A binder for this site on a citrate synthase from Halobacteria had to reconcile two kinds of chemistry. The largely helical surface placed proline, leucine and alanine, which favor burial, among acidic residues and arginines, which need water or a polar partner. The binder was a nanobody, and each chain is numbered sequentially as shown. All structures and changes in binding came from computational prediction, not from measurement.

Target sequence, possibly a single domain: MAIPTWLSTSDASESPSLRTAEIEGVSETLDVLANPIRLEILATLHRRTEDVRYADLRADLSIRDKGRLNYHLRQLDGLVARDDGRYALTDRGRRLVRHVASEDAWNDP

Starting nanobody: EVQLVESGGGLVQTGDSLRLSCAASGSTSSPDYMAWFRQAPGKQRELVARVFSFGVTVYADFAKVRFTISRDTAKQTVYLQMSSLRPEDTAVYYCAVGLGRRDYWGQGTQVTVSS

A model of the two together, with the target as the first chain:
């Protein structure tokens, strides 16, 4: 099975191949992204030029329950950073959202 | 400049359906998302539903069963089909689109549901 090269986060190789160790990391990343709420959070943060206070982020999301939102934010560790009650994408998070948003395989012609 | 034209609001009775529509014009780019929000008097504005350019839709809990968001990409138009309307759905409904780093908002359309 061929995996898009943007999923090779630890390898600078020109060849589009996956080593066994990379398969586990790619699989874990895809598991995180396989939830619409987590994708919503990432997309919402990607559009912001500055970090976002928790209340402002929550107001823009479909999910209202703080416990459920906090759970999803924990699952996004490494992709979303929290500093002094403010949230923003990490560099890795920003790269992943750009690839997800630009990939046309999600939308069946 | 981006302009949003909303339509479909009005006065209806409990149990009725309404379909809201919002056409985006004045931009050559496809929106990153299109969405509906609502605001009742004295309440905070809240998301009803959003559709992203990559095909994902999300709904607020109150809307999941009774409302359906859809879009026509060719017309850059988003729709909200509302069914089984209740008095609690009375609000001004706003269309929103994300383009680049900016959010654009419609003027809002009043939906009033009487008993």
């Amino acid at each position: 099975m061929a995996i898009p090269t943007w999923l090779s986060t630890s390898d600078a190789s020109e060849s589009p191949s996956l080593r066994t160790a990379e398969i586990e990391g790619v699989s874990e990343t895809l598991d995180v992204l396989a939830n619409p709420i987590r994708l919503e959070i990432l997309a919402t943060l990607h559009r912001r030029t500055e970090d976002v206070r928790y209340a402002d982020l929550r107001a823009d999301l479909s999910i209202r329950d703080k416990g459920r939102l906090n759970y999803h934010l924990r699952q996004l560790d490494g992709l979303v950073a929290r500093d002094d009650g403010r949230y923003a994408l990490t560099d890795r998070g920003r790269r992943l959202v750009r690839h997800v948003a630009s990939e046309d395989a999600w939308n069946d012609p | 400049e981006v302009q949003l034209v909303e339509s479909g609001g009005g006065l209806v009775q409990t149990g009725d359906s309404l379909r809201l529509s919002c056409a985006a014009s004045g931009s050559t780019s496809s929106p990153d998302y299109m969405a509906w929000f609502r605001q009742a008097p004295g309440k905070q504005r809240e998301l009803v539903a959003r559709v992203f350019s990559f095909g994902v839709t999300v709904y607020a809990d109150f809307a999941k069963v009774r409302f359906t968001i859809s879009r026509d990409t060719a017309k850059q138009t988003v729709y909200l089909q509302m069914s089984s309307l209740r008095p609690e759905d009375t609000a001004v409904y706003y269309c929103a689109v994300g383009l680049g780093r900016r959010d654009y908002w419609g003027q809002g359309t009043q939906v009033t549901v009487s008993s």

In the starting model, CDR2 lay across target P36, E40 and A43, while CDR1 and CDR3 converged on target R47. Each variant was made from the best design so far and compared with it.

## Variant 1: V58N

V58N in CDR2 was predicted to bind worse than the starting design. The valine had rested against target P36, E40 and S62, whereas the variant could not be placed with confidence. In this background, a polar amide may have been poor compensation for the lost nonpolar contact.

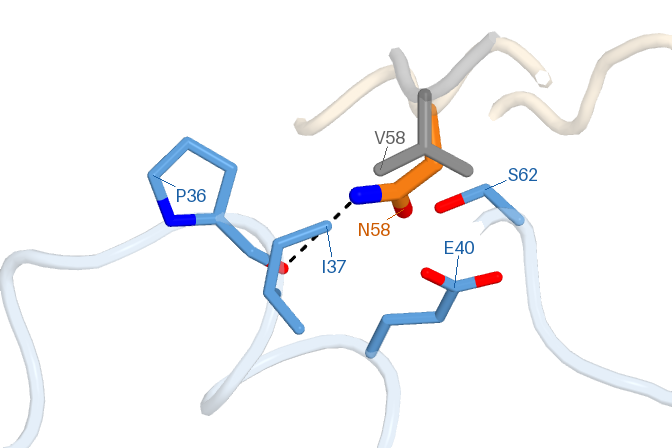
V58N beside target P36, E40 and S62, with the old side chain in gray, the new one in orange and target residues in blue. In every panel, a dashed line is a polar contact in that particular model; the text follows the consensus of the predictions, so the two can differ.

## Variant 2: D32S

The CDR1 mutation D32S also ranked worse. The aspartate had formed a salt bridge with target R47, which a neutral serine cannot reproduce. No reliable binding geometry emerged, so it was only an inference that the starting interface depended on this charge.

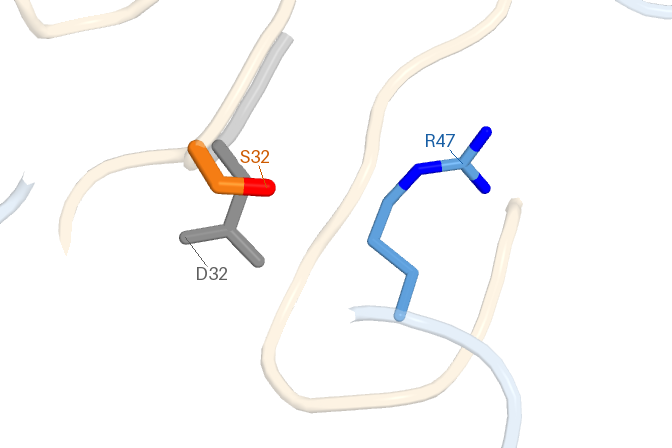
D32S shown with target R47.

## Variant 3: V58I

V58I underperformed in silico. Isoleucine kept the branched, hydrophobic character of valine but added a carbon where the binder had met target P36, E40 and S62. The extra bulk may have fitted poorly, although the modelled complex was too uncertain to show a clash.

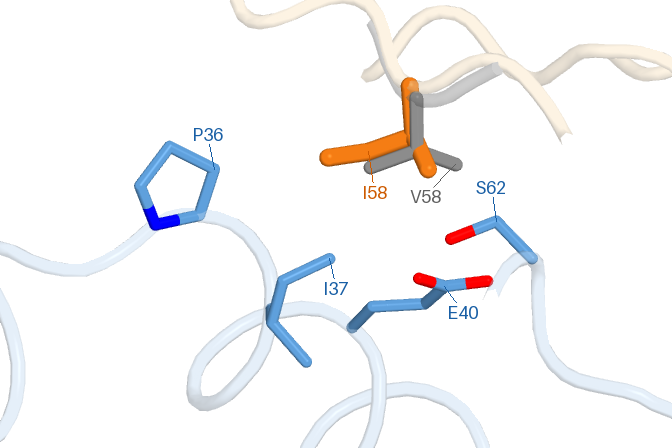
V58I with target P36, I37, E40 and S62.

## Variant 4: R102K

R102K in CDR3 was predicted to be tolerated, without displacing the starting design. Arginine and lysine both hydrogen-bonded to target R47 through their own backbone. Since the mutation preserved that bond and the positive charge, it presumably changed little that the target encountered.

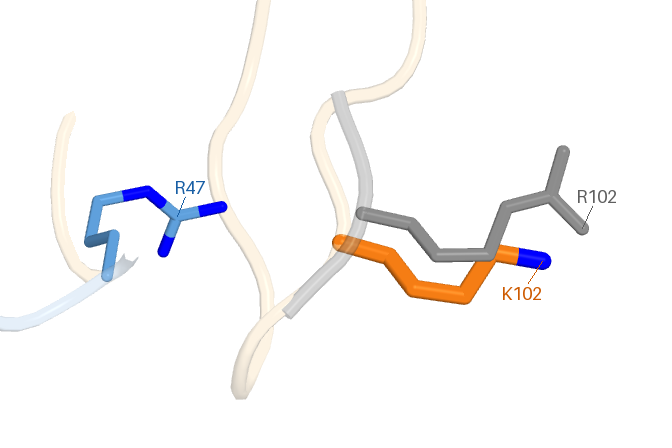
R102K alongside target R47.

## Variant 5: S30T/F52W

S30T/F52W outperformed the starting design in silico and became the best design so far. Binder position 30, in CDR1, made no persistent target contact as either residue. In CDR2, phenylalanine had lain against target E40 and A43, whereas tryptophan lay against A43 and R47. A broad indole ring is well suited to an arginine neighbor, making F52W the likelier contributor, but the mutations were not tested separately.

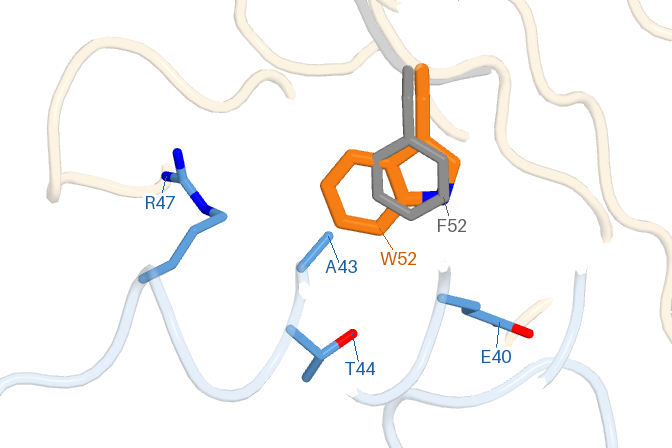
F52W among target E40, A43, T44 and R47.

## Variant 6: L99V

L99V in CDR3 ranked about the same and was not retained. Both leucine and valine only grazed target R47, so shortening the side chain probably sacrificed little useful surface.

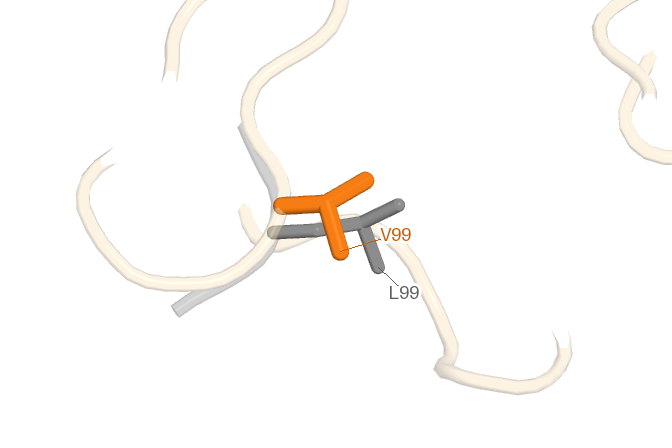
L99V, with no target residue near enough to be drawn.

## Variant 7: V58Y/G98W

V58Y/G98W was predicted to be severely damaging. Binder V58 had contacted target E40 and S62, and G98 in CDR3 had lightly brushed target R47. With large aromatic rings at both positions, no dependable arrangement was found. Crowding in CDR2 or loss of glycine's flexibility in CDR3 could each have been responsible.

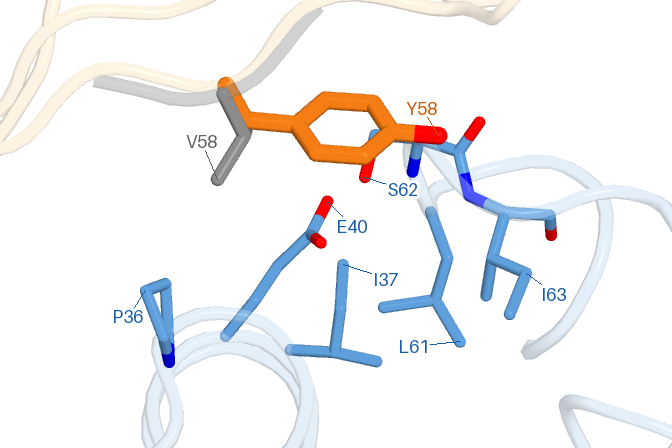
V58Y laid onto the earlier design's pose, with target P36, E40, L61 and S62.

## Variant 8: W52F/D103T

W52F/D103T was far inferior by the score, and its placement on the target was unresolved. It removed both the indole that had covered target A43 and R47 and the CDR3 carboxylate that had formed salt bridges with target R47 and R48. Phenylalanine had supported a defined complex in the starting design, which cast suspicion on the lost charge without isolating its effect.

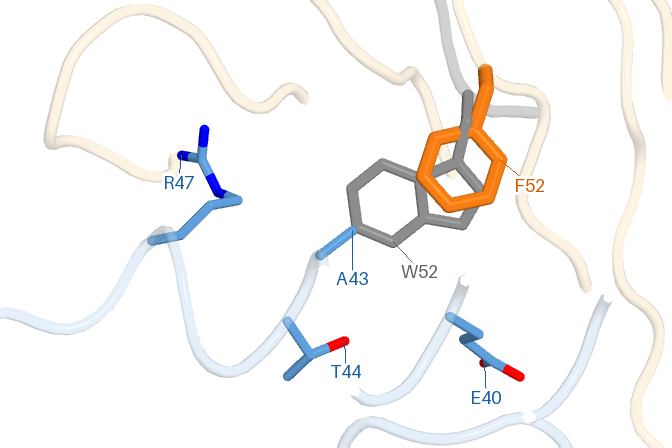
W52F superposed on the earlier design's pose, near target E40, A43, T44 and R47.

## Variant 9: W52Y/R101Q

W52Y/R101Q likewise ranked far worse. Tyrosine offered a smaller ring to target A43 and R47, while glutamine replaced a CDR3 arginine that had hydrogen-bonded to the backbone of target H46. Reduced aromatic surface or shorter reach might have mattered, but the new contacts could not be assigned reliably.

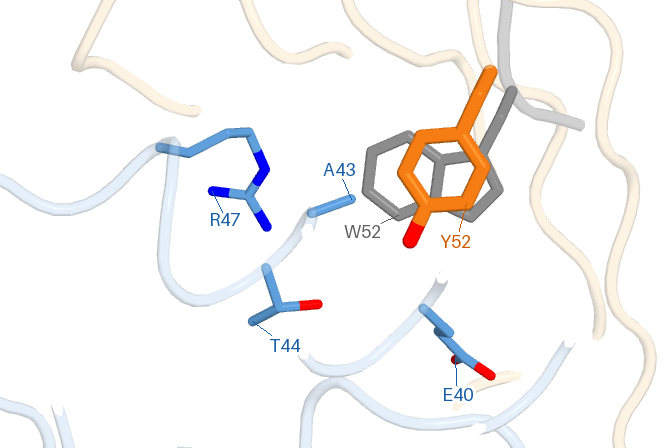
W52Y with target E40, A43, T44 and R47.

## Variant 10: V56L

V56L in CDR2 was predicted to bind better and was carried forward with S30T/F52W. Valine had touched only target P36, whereas leucine extended to L39 and E40 as well. Binder W52 also gained contact with target T44. The longer aliphatic side chain appeared to cover the nonpolar part of this helix more fully.

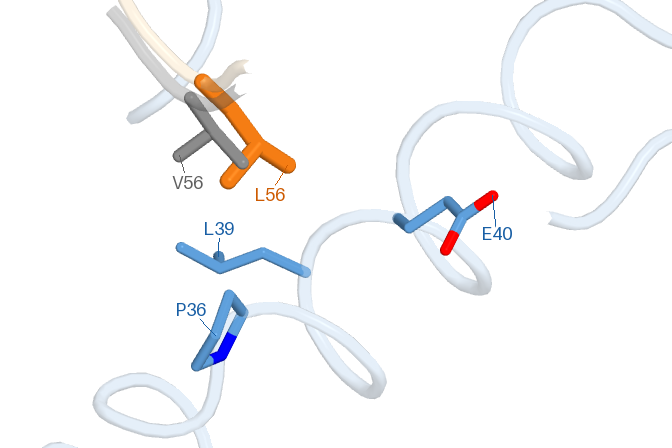
V56L beside target P36, L39 and E40.

## Variant 11: F54L

F54L, also in CDR2, underperformed by a wide margin in silico. Phenylalanine had sat against target A43, and the leucine variant gave no trustworthy pose. Because both residues are nonpolar, the result suggested that the size or flat shape of the ring mattered beyond hydrophobicity alone.

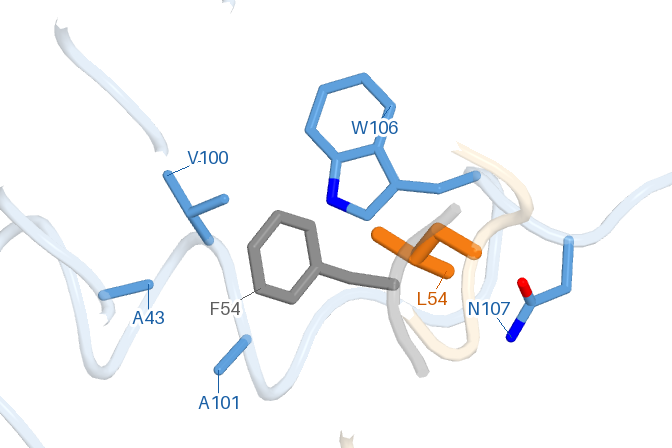
F54L with target A43, V100, A101, W106 and N107.

## Variant 12: L99V

Repeated in the design containing V56L, L99V was again predicted to be neutral and was set aside. Either side chain remained at the fringe of target R47, consistent with a position that contributed little to the interface.

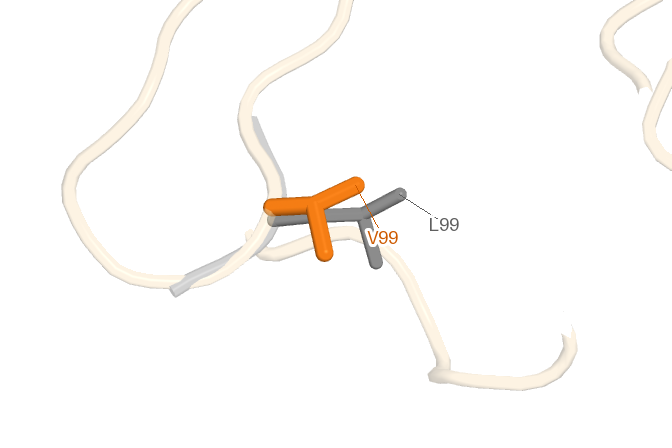
L99V, without any target residue close enough to appear.

## Variant 13: T28S/V58N

T28S/V58N was superior by the score and became the best design so far. Binder position 28, in CDR1, had no stable target contact before or after. At position 58, valine had contacted target E40 and S62; asparagine kept the E40 contact and hydrogen-bonded to the backbone of target P36, while binder W52 lost contact with target T44.

The new hydrogen bond was a plausible source of the gain, yet V58N alone had ranked worse in the starting design. The intervening mutations may have positioned CDR2 to use the amide, although a contribution from T28S could not be excluded.

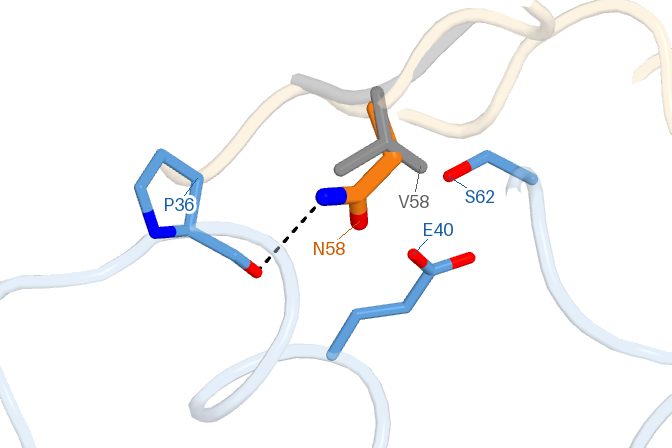
V58N near target P36, E40 and S62.

## Variant 14: W52H/G98R

W52H/G98R was predicted to bind far worse, and no convincing complex was obtained. Histidine offered a smaller, more polar ring where tryptophan had met target A43 and R47. Arginine added bulk and positive charge where binder G98 had skimmed that same target arginine. Lost packing and charge repulsion were both possible causes.

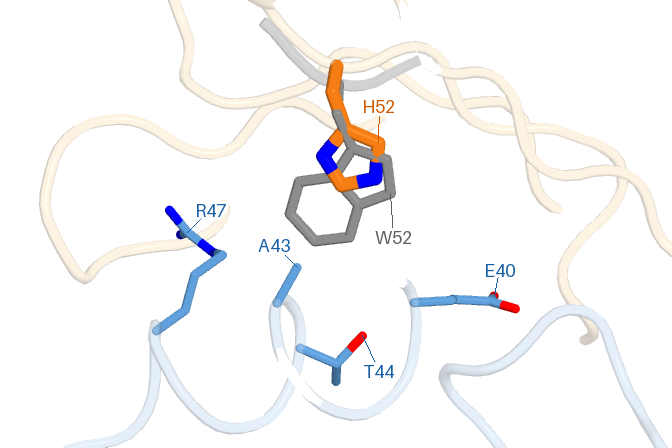
W52H overlaid on the earlier design's pose, with target E40, A43, T44 and R47.

## Variant 15: D32S/L99V

D32S/L99V ranked about level with the best design so far and was not adopted. Serine replaced the salt bridge to target R47 with a hydrogen bond, while binder position 99 stayed marginal. D32S had been damaging in the starting model, so the remodelled interface may have relied less on this charge, though the accompanying L99V made the comparison imperfect.

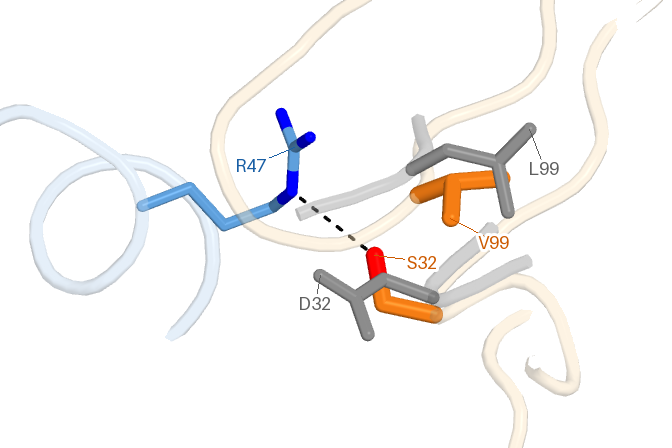
D32S/L99V shown with target R47.

## Variant 16: R50N

R50N in CDR2 was predicted to be strongly damaging. The arginine had engaged target D60 through both a salt bridge and a hydrogen bond to its backbone. Short, uncharged asparagine could not supply the former and probably lacked the reach for the latter; its actual position remained uncertain.

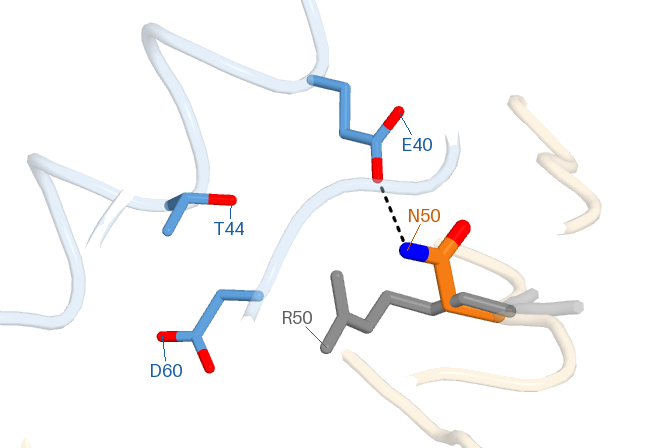
R50N with target E40, T44 and D60.

## Variant 17: N58V/R101G

N58V/R101G ranked worse and was discarded. Valine regained contact with target S62 but gave up the hydrogen bond to the target P36 backbone. Binder R101 had bonded to the backbone of target H46 and leaned on target T49, whereas glycine scarcely reached target R47. The backbone bond from binder G100 to target R47 also disappeared.

These losses apparently outweighed the removal of a positive charge near target R94 and the added contacts of binder L47 with target D60 and binder W52 with target T44. Neither mutation could be blamed alone.

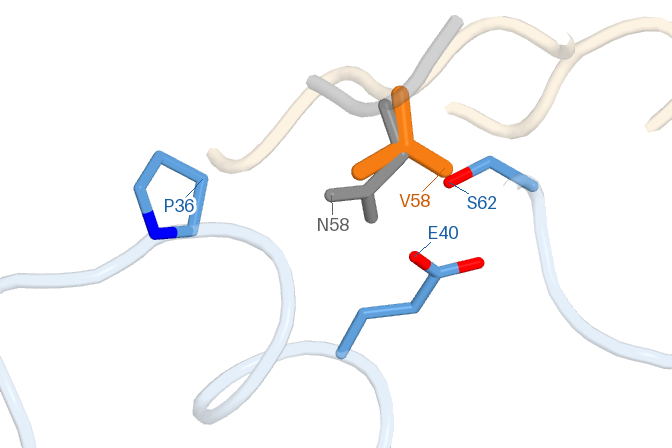
N58V beside target P36, E40 and S62.

## The resulting design and the preferences of the site

The best design overall was variant 13, carrying T28S/S30T/F52W/V56L/V58N. It was predicted to bind far better than the starting nanobody, with moderate confidence in the modelled interface.

Final nanobody: EVQLVESGGGLVQTGDSLRLSCAASGSSSTPDYMAWFRQAPGKQRELVARVWSFGLTNYADFAKVRFTISRDTAKQTVYLQMSSLRPEDTAVYYCAVGLGRRDYWGQGTQVTVSS

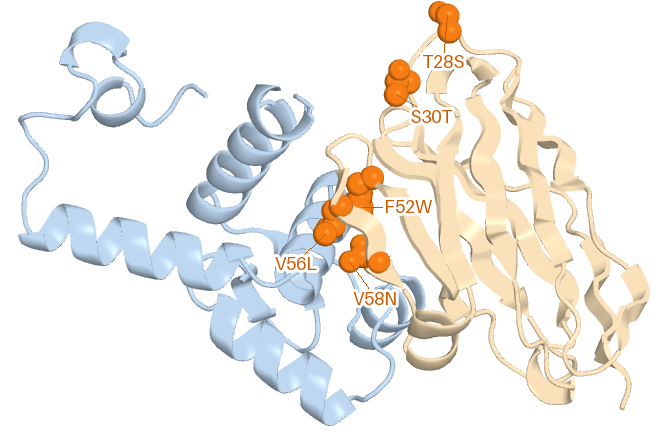
The whole final complex, with the target in pale blue, the binder in pale orange and side chains that differ from the start as orange spheres.

The predictions favored a CDR2 that combined nonpolar coverage with well-placed polar groups: tryptophan at 52 against target A43 and R47, phenylalanine at 54 against target A43, leucine at 56 over target P36 and L39, and arginine at 50 paired with target D60. Binder position 58 suited a compact residue, with asparagine favored only in the later background.

Around target R47, the preferred designs kept binder Y33 for packing, D103 for a salt bridge and the backbone hydrogen bonds of positions 100 and 102, with binder R101 reaching the backbone of target H46. Conservative mutations at binder 99 and 102 made little difference, and serine at 32 was tolerated only in the later design. The predictions argued against shortening binder R50, replacing the F54 ring with leucine or enlarging position 58. On the less direct evidence of paired mutations, they also disfavored smaller rings at 52, bulky residues at 98 and the loss of R101 or D103.